# Side-chain replacements in a nanobody against a *Pseudomonas syringae* protein

The target was the beta-1,3-glucan biosynthesis protein of *Pseudomonas syringae*.

Target sequence: MKEASAFCKSAMPGAIKEVYANQYWVPFAHDYGGNYLGVDLDPEQRGTSGQVINFGRDEDERFVLALSMEAFVEWLVCQLESGNALIRDEDDGGRSLNIREPESYNFLDSLPVLFASQRDLPGDPA

Starting nanobody, numbered sequentially rather than by an antibody scheme: QVQLQESGGGLVQPGGSLRLSCAASGTTEPLPVMGWYRQAPGKERELVASILLDLMTFYAESVEGRFTISRDNVKNTLYLQMNSLKPEDTAMYYCRDFMSRSWGQGTQVTVSS

Backbone model:
Amino acid sequence: MKEASAFCKSAMPGAIKEVYANQYWVPFAHDYGGNYLGVDLDPEQRGTSGQVINFGRDEDERFVLALSMEAFVEWLVCQLESGNALIRDEDDGGRSLNIREPESYNFLDSLPVLFASQRDLPGDPA
Amino acid sequence: QVQLQESGGGLVQPGGSLRLSCAASGTTEPLPVMGWYRQAPGKERELVASILLDLMTFYAESVEGRFTISRDNVKNTLYLQMNSLKPEDTAMYYCRDFMSRSWGQGTQVTVSS
Repeated sequence: MKEASAFCKSAMPGAIKEVYANQYWVPFAHDYGGNYLGVDLDPEQRGTSGQVINFGRDEDERFVLALSMEAFVEWLVCQLESGNALIRDEDDGGRSLNIREPESYNFLDSLPVLFASQRDLPGDPA
Repeated sequence: QVQLQESGGGLVQPGGSLRLSCAASGTTEPLPVMGWYRQAPGKERELVASILLDLMTFYAESVEGRFTISRDNVKNTLYLQMNSLKPEDTAMYYCRDFMSRSWGQGTQVTVSS
């Protein structure tokens, strides 16, 4: 219990509560393996209510992806427009979102590279 | 030129349901990112739900658990299933294609007893 929360870290210092789970994180997307994107309605003191974060079973490091759901969707559109995000067709009609940069094959695994600059404190744009 | 046409709005009592449709034309390819916005009188237009193909769905907190966005890629049609409607859901609902930044003309949803 106490030791489990030591592995859940906010990459942007002071933005996301460093707990395994929070009832005020409202998921809106998942990888079907217990990992999610969601809206954070209970941020830490430097965070923004409504910020978009990753969390879940395998998401030890948590990132602020956007300050709102709409900002996140607009960011995704920019990645698709630039060719940095690619949609790959899967068998059985499914699809996956993959990032061309970095070396990750899926979106959740690319977050530590895409959002690395927020590890630097605070208010500094990347 | 992407053109969007919404339908399915109407007058409904609190607790009722409606399904909105948005037919897309002017393109032969699927529209990767689409969504629904709404605008109540005297308020700014707000994102209600969006969908990236059939991969990810996004919902405003105010509609989470009550609304479901979906799409039919063959018909190039976007849907919004609205359940457990409340008076505060009363608004003009707009379909948007994010890549072309196109909007439909809107369909009115009115929830009142």

All structures and binding effects described here were computed, not measured.

## Val33 to isoleucine, Leu52 to threonine

With isoleucine in place of Val33 and threonine in place of Leu52, the nanobody's predicted binding was far worse. In the starting design, which served as the template, Val33 in CDR1 rested against target Val77, and Leu52 in CDR2 against target Leu97. The variant could not be placed reliably on the target. Isoleucine may have crowded the first contact, or the small, polar threonine may have weakened the second. Neither was kept.

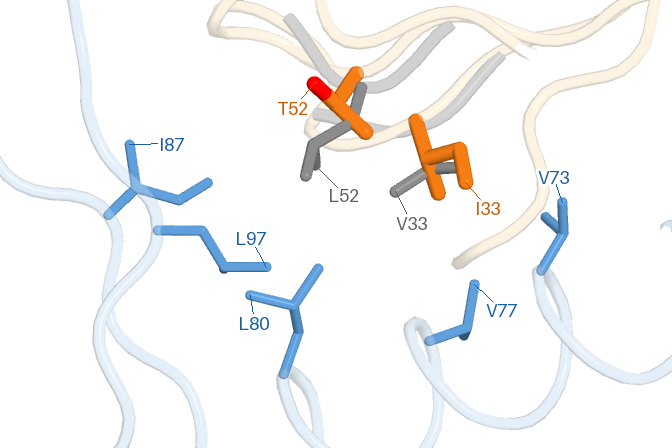
Isoleucine in place of Val33 and threonine in place of Leu52, overlaid on the template's pose, with old side chains gray, new ones orange and target Val77 and Leu97 among the residues in blue. In every panel, a dashed line is a polar contact in that particular model; the text counts only contacts that most of the models share.

## Asp54 to proline, Thr57 to asparagine

When proline was introduced in place of Asp54 and asparagine in place of Thr57, both in CDR2, the predicted verdict was essentially no change. Proline lay against target Arg95, which the aspartate had only grazed, while position 57 still just brushed target Phe28. Elsewhere, binder Leu55, Phe58 and Glu61 lost contact with target Arg95, Val73 and Leu41, respectively. Gain and losses may have cancelled, and the template stayed.

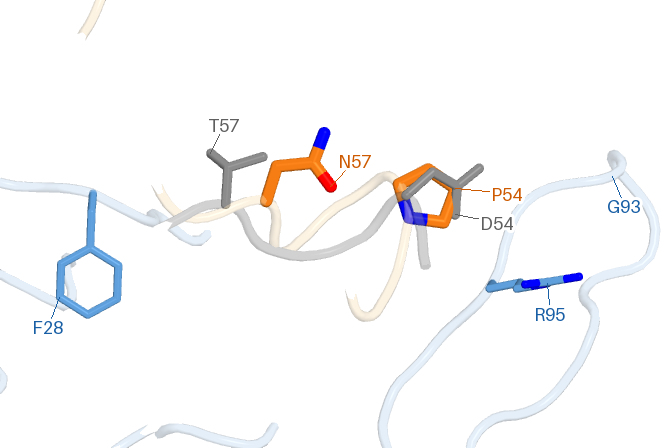
Proline in place of Asp54 and asparagine in place of Thr57, near target Phe28, Gly93 and Arg95.

## Glu29 to arginine, Pro32 to histidine

With arginine in place of Glu29 and histidine in place of Pro32, both in CDR1, the complex was predicted to form about as readily as before. Position 29 had no lasting contact with the target in either form, which probably explains why reversing its charge was tolerated. His32 met target Ile87 more fully than proline had, but to no evident benefit, and the pair was not carried forward.

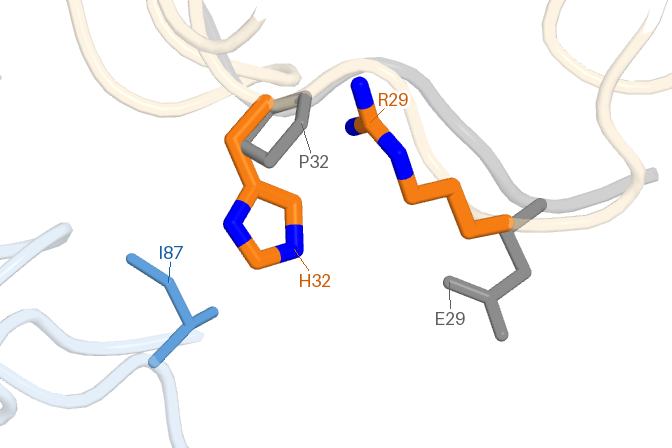
Histidine in place of Pro32 and arginine in place of Glu29, with target Ile87.

## Leu52 to asparagine, Phe58 to aspartate

Asparagine in place of Leu52 and aspartate in place of Phe58 had a strongly unfavorable computed effect. In the template's CDR2, Leu52 touched target Leu97, and Phe58 sat among target Phe28, Met69, Phe72 and Val73. No dependable arrangement emerged for the variant, which was dropped. Burying an amide or a carboxylate among such apolar groups means stripping away water with little in return, a plausible cost at either position.

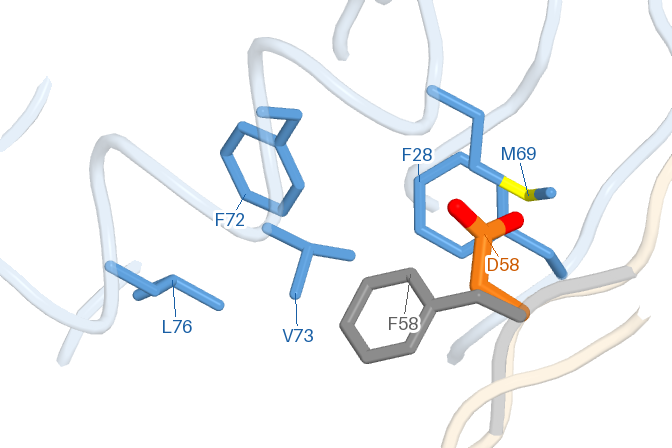
Aspartate in place of Phe58, overlaid on the template's pose beside target Phe28, Met69, Phe72 and Val73.

## Val33 and Met99 to leucine

According to the model, leucine in place of both Val33 and Met99 likely diminished binding a great deal. Binder Val33 had contacted Val77 on a target helix, and Met99 in CDR3 had reached Leu80 and Glu81 a turn further along. The variant's position was uncertain. Since both sites remained hydrophobic, I would suspect shape: leucine is longer than valine, and branched where methionine is slender. The template was retained.

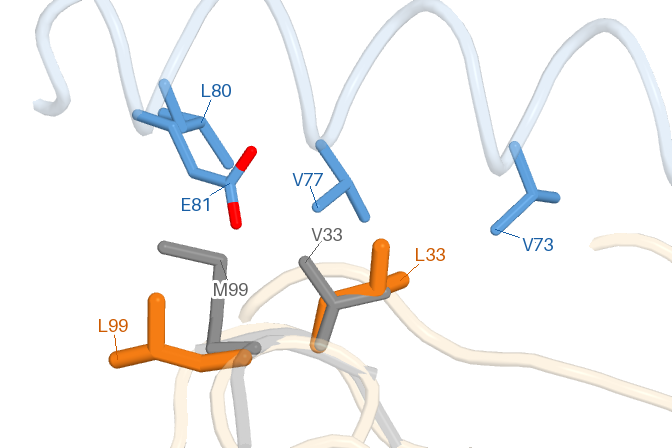
Leucine in place of Met99 and Val33, superposed on the template's pose near target Val77, Leu80 and Glu81.

## Leu52 to glycine, Leu53 to glutamate

With glycine in place of Leu52 and glutamate in place of Leu53, modelled binding was far worse. These CDR2 leucines had covered part of the target's strands, the first at Leu97 and the second at Ile87 and Arg95. The variant found no convincing binding mode and was discarded. Glutamate might in principle pair with that arginine, but lost hydrophobic surface, perhaps with a looser backbone at the glycine, seems to have mattered more.

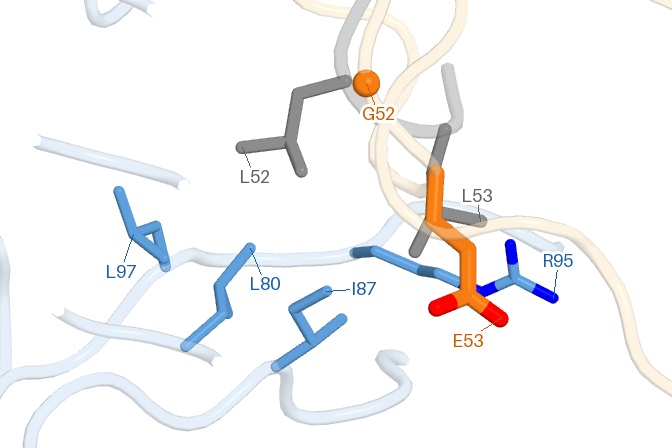
Glutamate in place of Leu53 and glycine in place of Leu52, laid onto the template's pose with target Ile87, Arg95 and Leu97.

## Phe58 to serine, Phe98 to leucine

Once serine stood in place of Phe58 and leucine in place of Phe98, the predicted verdict was severe impairment. Binder Phe58 had occupied the patch around target Phe28 and Met69, while Phe98 in CDR3 had lain across target Val73 and Val77. Without the two rings there was no trustworthy complex to inspect. Lost apolar packing was the likely cause, though the blame could not be divided. The template stood.

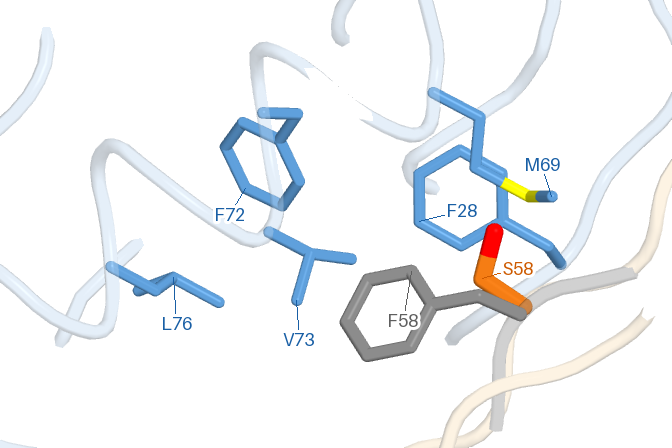
Serine in place of Phe58, overlaid on the template's pose among target Phe28, Met69, Phe72 and Val73.

## Leu55 to glutamate, Phe98 to isoleucine

With glutamate in place of Leu55 and isoleucine in place of Phe98, the complex was expected to form far less readily. Leu55 in CDR2 had leaned on target Arg95 and Ser96, and binder Phe98 on target Val73 and Val77. New contacts could not be assigned. Glutamate may have been a poor substitute for an apolar contact, or isoleucine too short to span the two valines. Both were set aside.

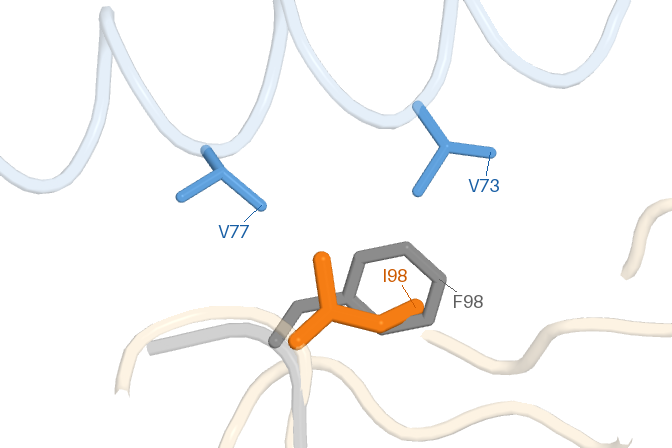
Isoleucine in place of Phe98, superposed on the template's pose beside target Val73 and Val77.

## Thr57 to isoleucine, Met99 to lysine

The computed effect of isoleucine in place of Thr57 and lysine in place of Met99 was highly unfavorable. Binder Thr57 had only skimmed target Phe28, whereas Met99 had pressed against target Leu80 and Glu81. Lysine could look attractive beside that glutamate, but it would also bring a charge near the leucine. With no reliable placement for the variant, that explanation remained a guess, and the template was unchanged.

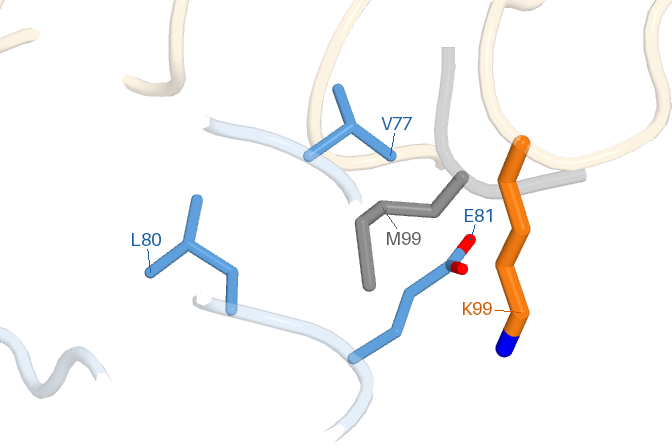
Lysine in place of Met99, with target Val77, Leu80 and Glu81.

## Thr57 to serine, Met99 to isoleucine

From what the model said, serine in place of Thr57 and isoleucine in place of Met99 likely diminished binding. The setback was clear, though milder than the preceding one, and the bound geometry was again unresolved. Binder Thr57 had been marginal, so I would look first to position 99, where isoleucine kept the apolar character but perhaps lacked the reach to target Leu80 and Glu81. Neither replacement was adopted.

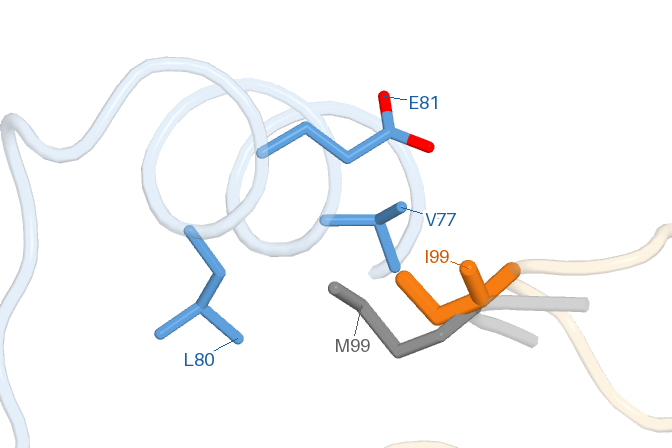
Isoleucine in place of Met99, beside target Val77, Leu80 and Glu81.

## Phe98 to tyrosine, Met99 to threonine

With tyrosine in place of Phe98 and threonine in place of Met99, predicted binding was much worse. These CDR3 neighbors had together covered target Val73, Val77, Leu80 and Glu81, a largely hydrophobic helix face. The variant had no well-defined orientation and was not kept. Each replacement brought a hydroxyl that may have lacked a partner there, and threonine also shortened the side chain.

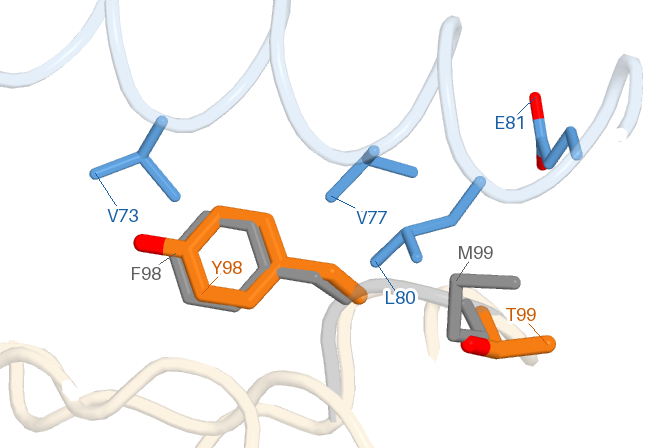
Tyrosine in place of Phe98 and threonine in place of Met99, laid onto the template's pose with target Val73, Val77, Leu80 and Glu81.

## Met56 to phenylalanine, Tyr59 to leucine

When phenylalanine was introduced in place of Met56 and leucine in place of Tyr59, both in CDR2, the predicted verdict was improvement. Methionine had contacted target Ala29, and the ring kept that contact while adding target Phe28 and Leu76. Leu59 gave up the tyrosine's slight touch on target Met69, and binder Phe58 lost target Phe28, Phe72 and Val73.

My reading is that the new ring filled this hydrophobic patch well enough to outweigh those losses, although the two replacements were not tested separately. This variant became the template.

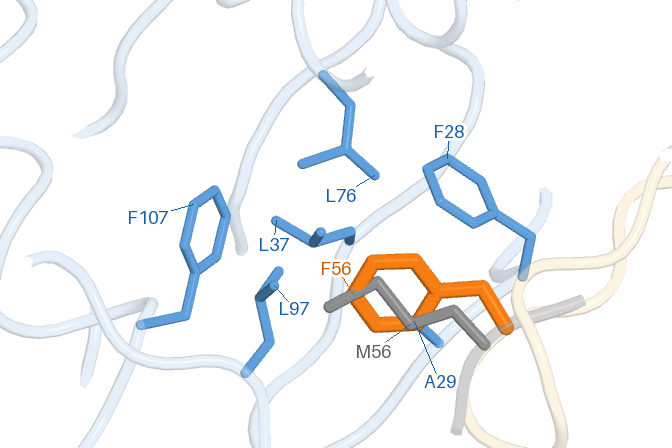
Phenylalanine in place of Met56, among target residues including Phe28, Ala29 and Leu76.

## Phe56 to leucine, Arg101 to valine

With leucine in place of Phe56 and valine in place of Arg101, the modelled complex formed far less readily. In the new template, Phe56 had engaged target Phe28, Ala29 and Leu76, and Arg101 in CDR3 had formed a salt bridge with target Glu81. The variant could not be positioned with confidence and was dropped. Leucine offers less surface than the ring and valine cannot make an ion pair, so either could have been responsible.

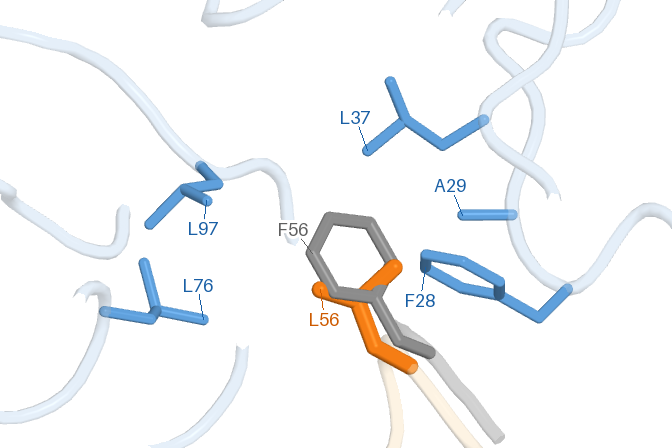
Leucine in place of Phe56, near target Phe28, Ala29 and Leu76.

## Val33 and Met99 to leucine, with Phe56 and Leu59 present

On the updated template, leucine in place of both Val33 and Met99 had a strongly unfavorable predicted effect. Here both original residues had contacted target Val77, and the methionine also reached target Leu80 and Glu81. As before, no credible complex resulted, and the pair was rejected. The altered CDR2 had not rescued it, consistent with a local problem of fit against the target helix.

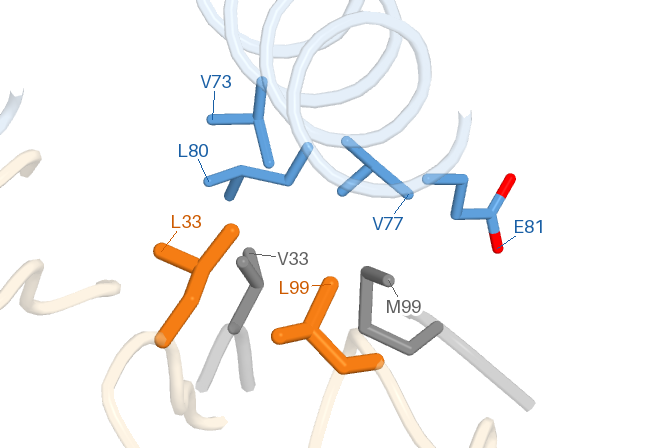
Leucine in place of Met99 and Val33, with target Val73, Val77, Leu80 and Glu81.

## Leu53 to isoleucine, Phe56 to histidine

By the model's account, isoleucine in place of Leu53 and histidine in place of Phe56 likely weakened binding greatly. Binder Leu53 had rested on target Ile87 and Arg95, and Phe56 on target Phe28, Ala29 and Leu76. The variant's contacts were indeterminate. Histidine preserves a flat ring but may have been too polar for that patch, while isoleucine's branch next to the backbone could have disturbed the loop. The template was kept.

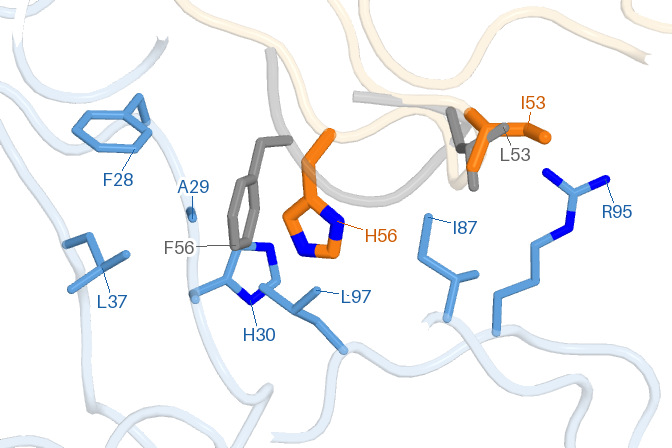
Histidine in place of Phe56 and isoleucine in place of Leu53, overlaid on the template's pose near target Phe28, Ala29, Ile87 and Arg95.

## Met99 to isoleucine, Arg101 to lysine

With isoleucine in place of Met99 and lysine in place of Arg101, computed binding was worse. Binder Ile99 held on to target Val77 but lost the methionine's contacts with target Leu80 and Glu81. Lys101, although still positive, made no persistent contact where arginine had paired with target Glu81. Both CDR3 replacements preserved the general chemistry, which suggests that reach and geometry mattered too. Neither went forward.

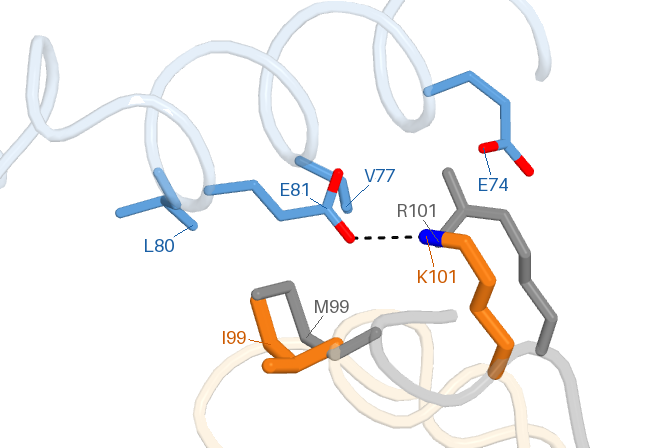
Isoleucine in place of Met99 and lysine in place of Arg101, beside target Glu74, Val77, Leu80 and Glu81.

## Leu55 and Phe98 to isoleucine

With isoleucine introduced in place of both Leu55 and Phe98, the modelled verdict was marked impairment. Binder Leu55 had touched target Arg95 and Ser96, and Phe98 target Val73 and Val77, but the variant had no convincing fit and was discarded. Every variant lacking Phe98 had fared very poorly, now even with a conservative partner replacement. That pointed toward a need for the phenyl ring without isolating it.

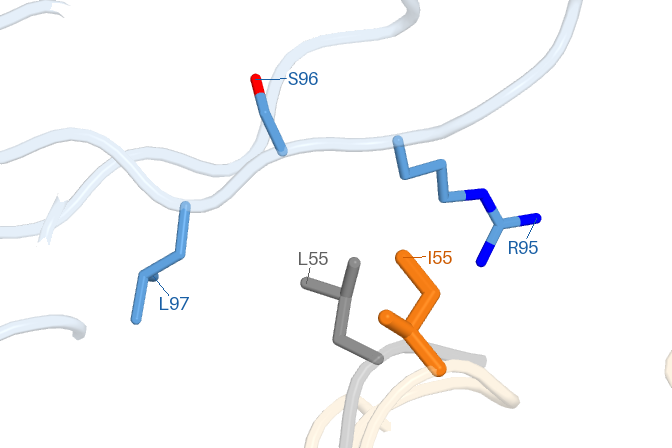
Isoleucine in place of Leu55, superposed on the template's pose with target Arg95, Ser96 and Leu97.

## Leu52 to phenylalanine, Phe58 to tyrosine

With phenylalanine in place of Leu52 and tyrosine in place of Phe58, the complex was predicted to form more readily. In this template, Leu52 had only grazed target Leu76, Leu80, Ile87 and Leu97, whereas the larger ring settled against Leu76 and Leu80. Binder Tyr58 kept its predecessor's contacts with target Val39 and Met69.

Elsewhere, binder Phe56 gained target Met69, and binder Arg96 formed a salt bridge with target Glu70, while binder Phe98 lost target Val77. Filling a loose hydrophobic space at position 52 seemed the simplest explanation, though the tyrosine may have contributed. Both replacements entered the template.

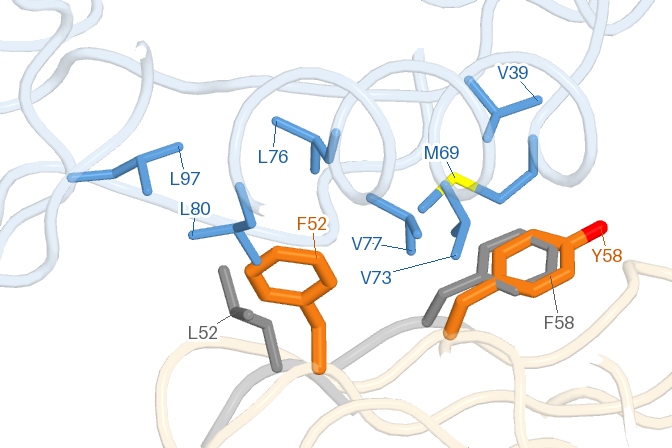
Phenylalanine in place of Leu52 and tyrosine in place of Phe58, with target Val39, Met69, Leu76 and Leu80.

## Leu53 to phenylalanine, Phe56 to tryptophan

Phenylalanine in place of Leu53 and tryptophan in place of Phe56 had a favorable predicted effect. Binder Phe53 retained the leucine's contact with target Ile87 and extended to target Leu80. Trp56 remained against target Phe28, Ala29 and Leu76, though no longer Met69. Binder Leu55 picked up target Ser96, and binder Val33 lost target Val77. The larger rings probably covered the apolar surface more completely, but their shares could not be separated. Both were kept.

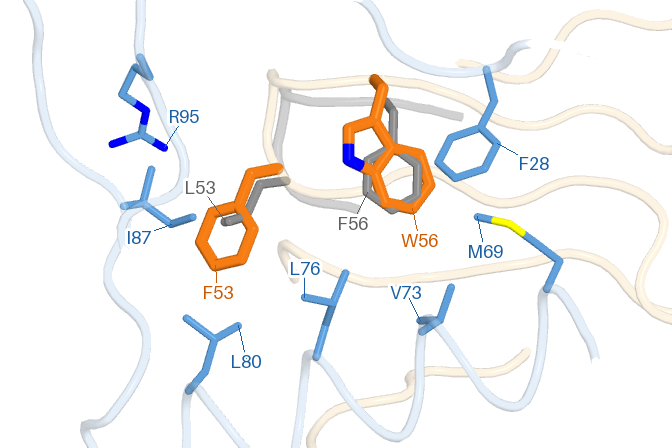
Tryptophan in place of Phe56 and phenylalanine in place of Leu53, among target Phe28, Leu76, Leu80 and Ile87.

## The design with Phe52, Phe53, Trp56, Tyr58 and Leu59

That variant was the best overall, with predicted binding far better than that of the starting nanobody and a confidently modelled interface. All its retained replacements lay in CDR2.

Final sequence: QVQLQESGGGLVQPGGSLRLSCAASGTTEPLPVMGWYRQAPGKERELVASIFFDLWTYLAESVEGRFTISRDNVKNTLYLQMNSLKPEDTAMYYCRDFMSRSWGQGTQVTVSS

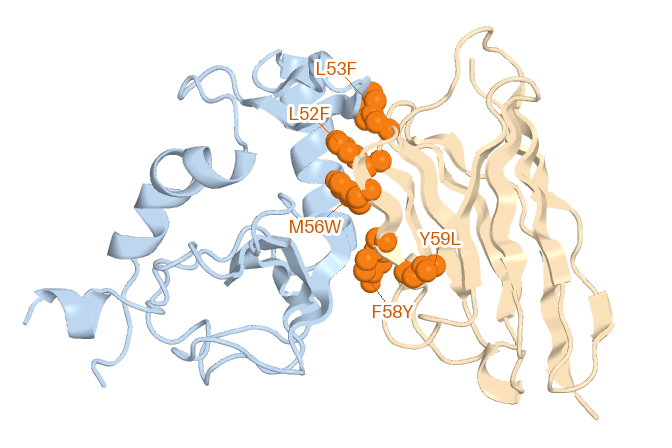
The whole final complex, with the target pale blue, the binder pale orange and side chains that differ from the start as orange spheres.

The predictions favored large aromatic side chains in CDR2 against the target's hydrophobic surface. Binder Phe52 met target Leu76 and Leu80, Phe53 met target Leu80 and Ile87, Trp56 met target Phe28, Ala29 and Leu76, and Tyr58 met target Val39 and Met69. They also favored keeping binder Leu55 along the target strand from Arg95 to Leu97, Phe98 against target Val73 and Glu74, and the unbranched Met99 against target Val77.

Complementary charges accompanied this packing in the final model. Binder Asp54 paired with target Arg95, Arg96 with target Glu70 and Glu74, and Arg101 with target Glu81. From the framework, Tyr37 hydrogen-bonded to target Glu70, Leu47 lay against target Met69 and Glu70, and Glu61 touched target Leu41.

The predictions disfavored variants with smaller or strongly polar residues at binder positions 52, 53, 56 and 58, and those that replaced Val33, Leu55, Phe98, Met99 or Arg101, even conservatively. Because replacements always came in pairs, these preferences for single positions remain inferences. Taken together, they favored adding aromatic bulk in CDR2 while leaving the CDR3 side chains as they were.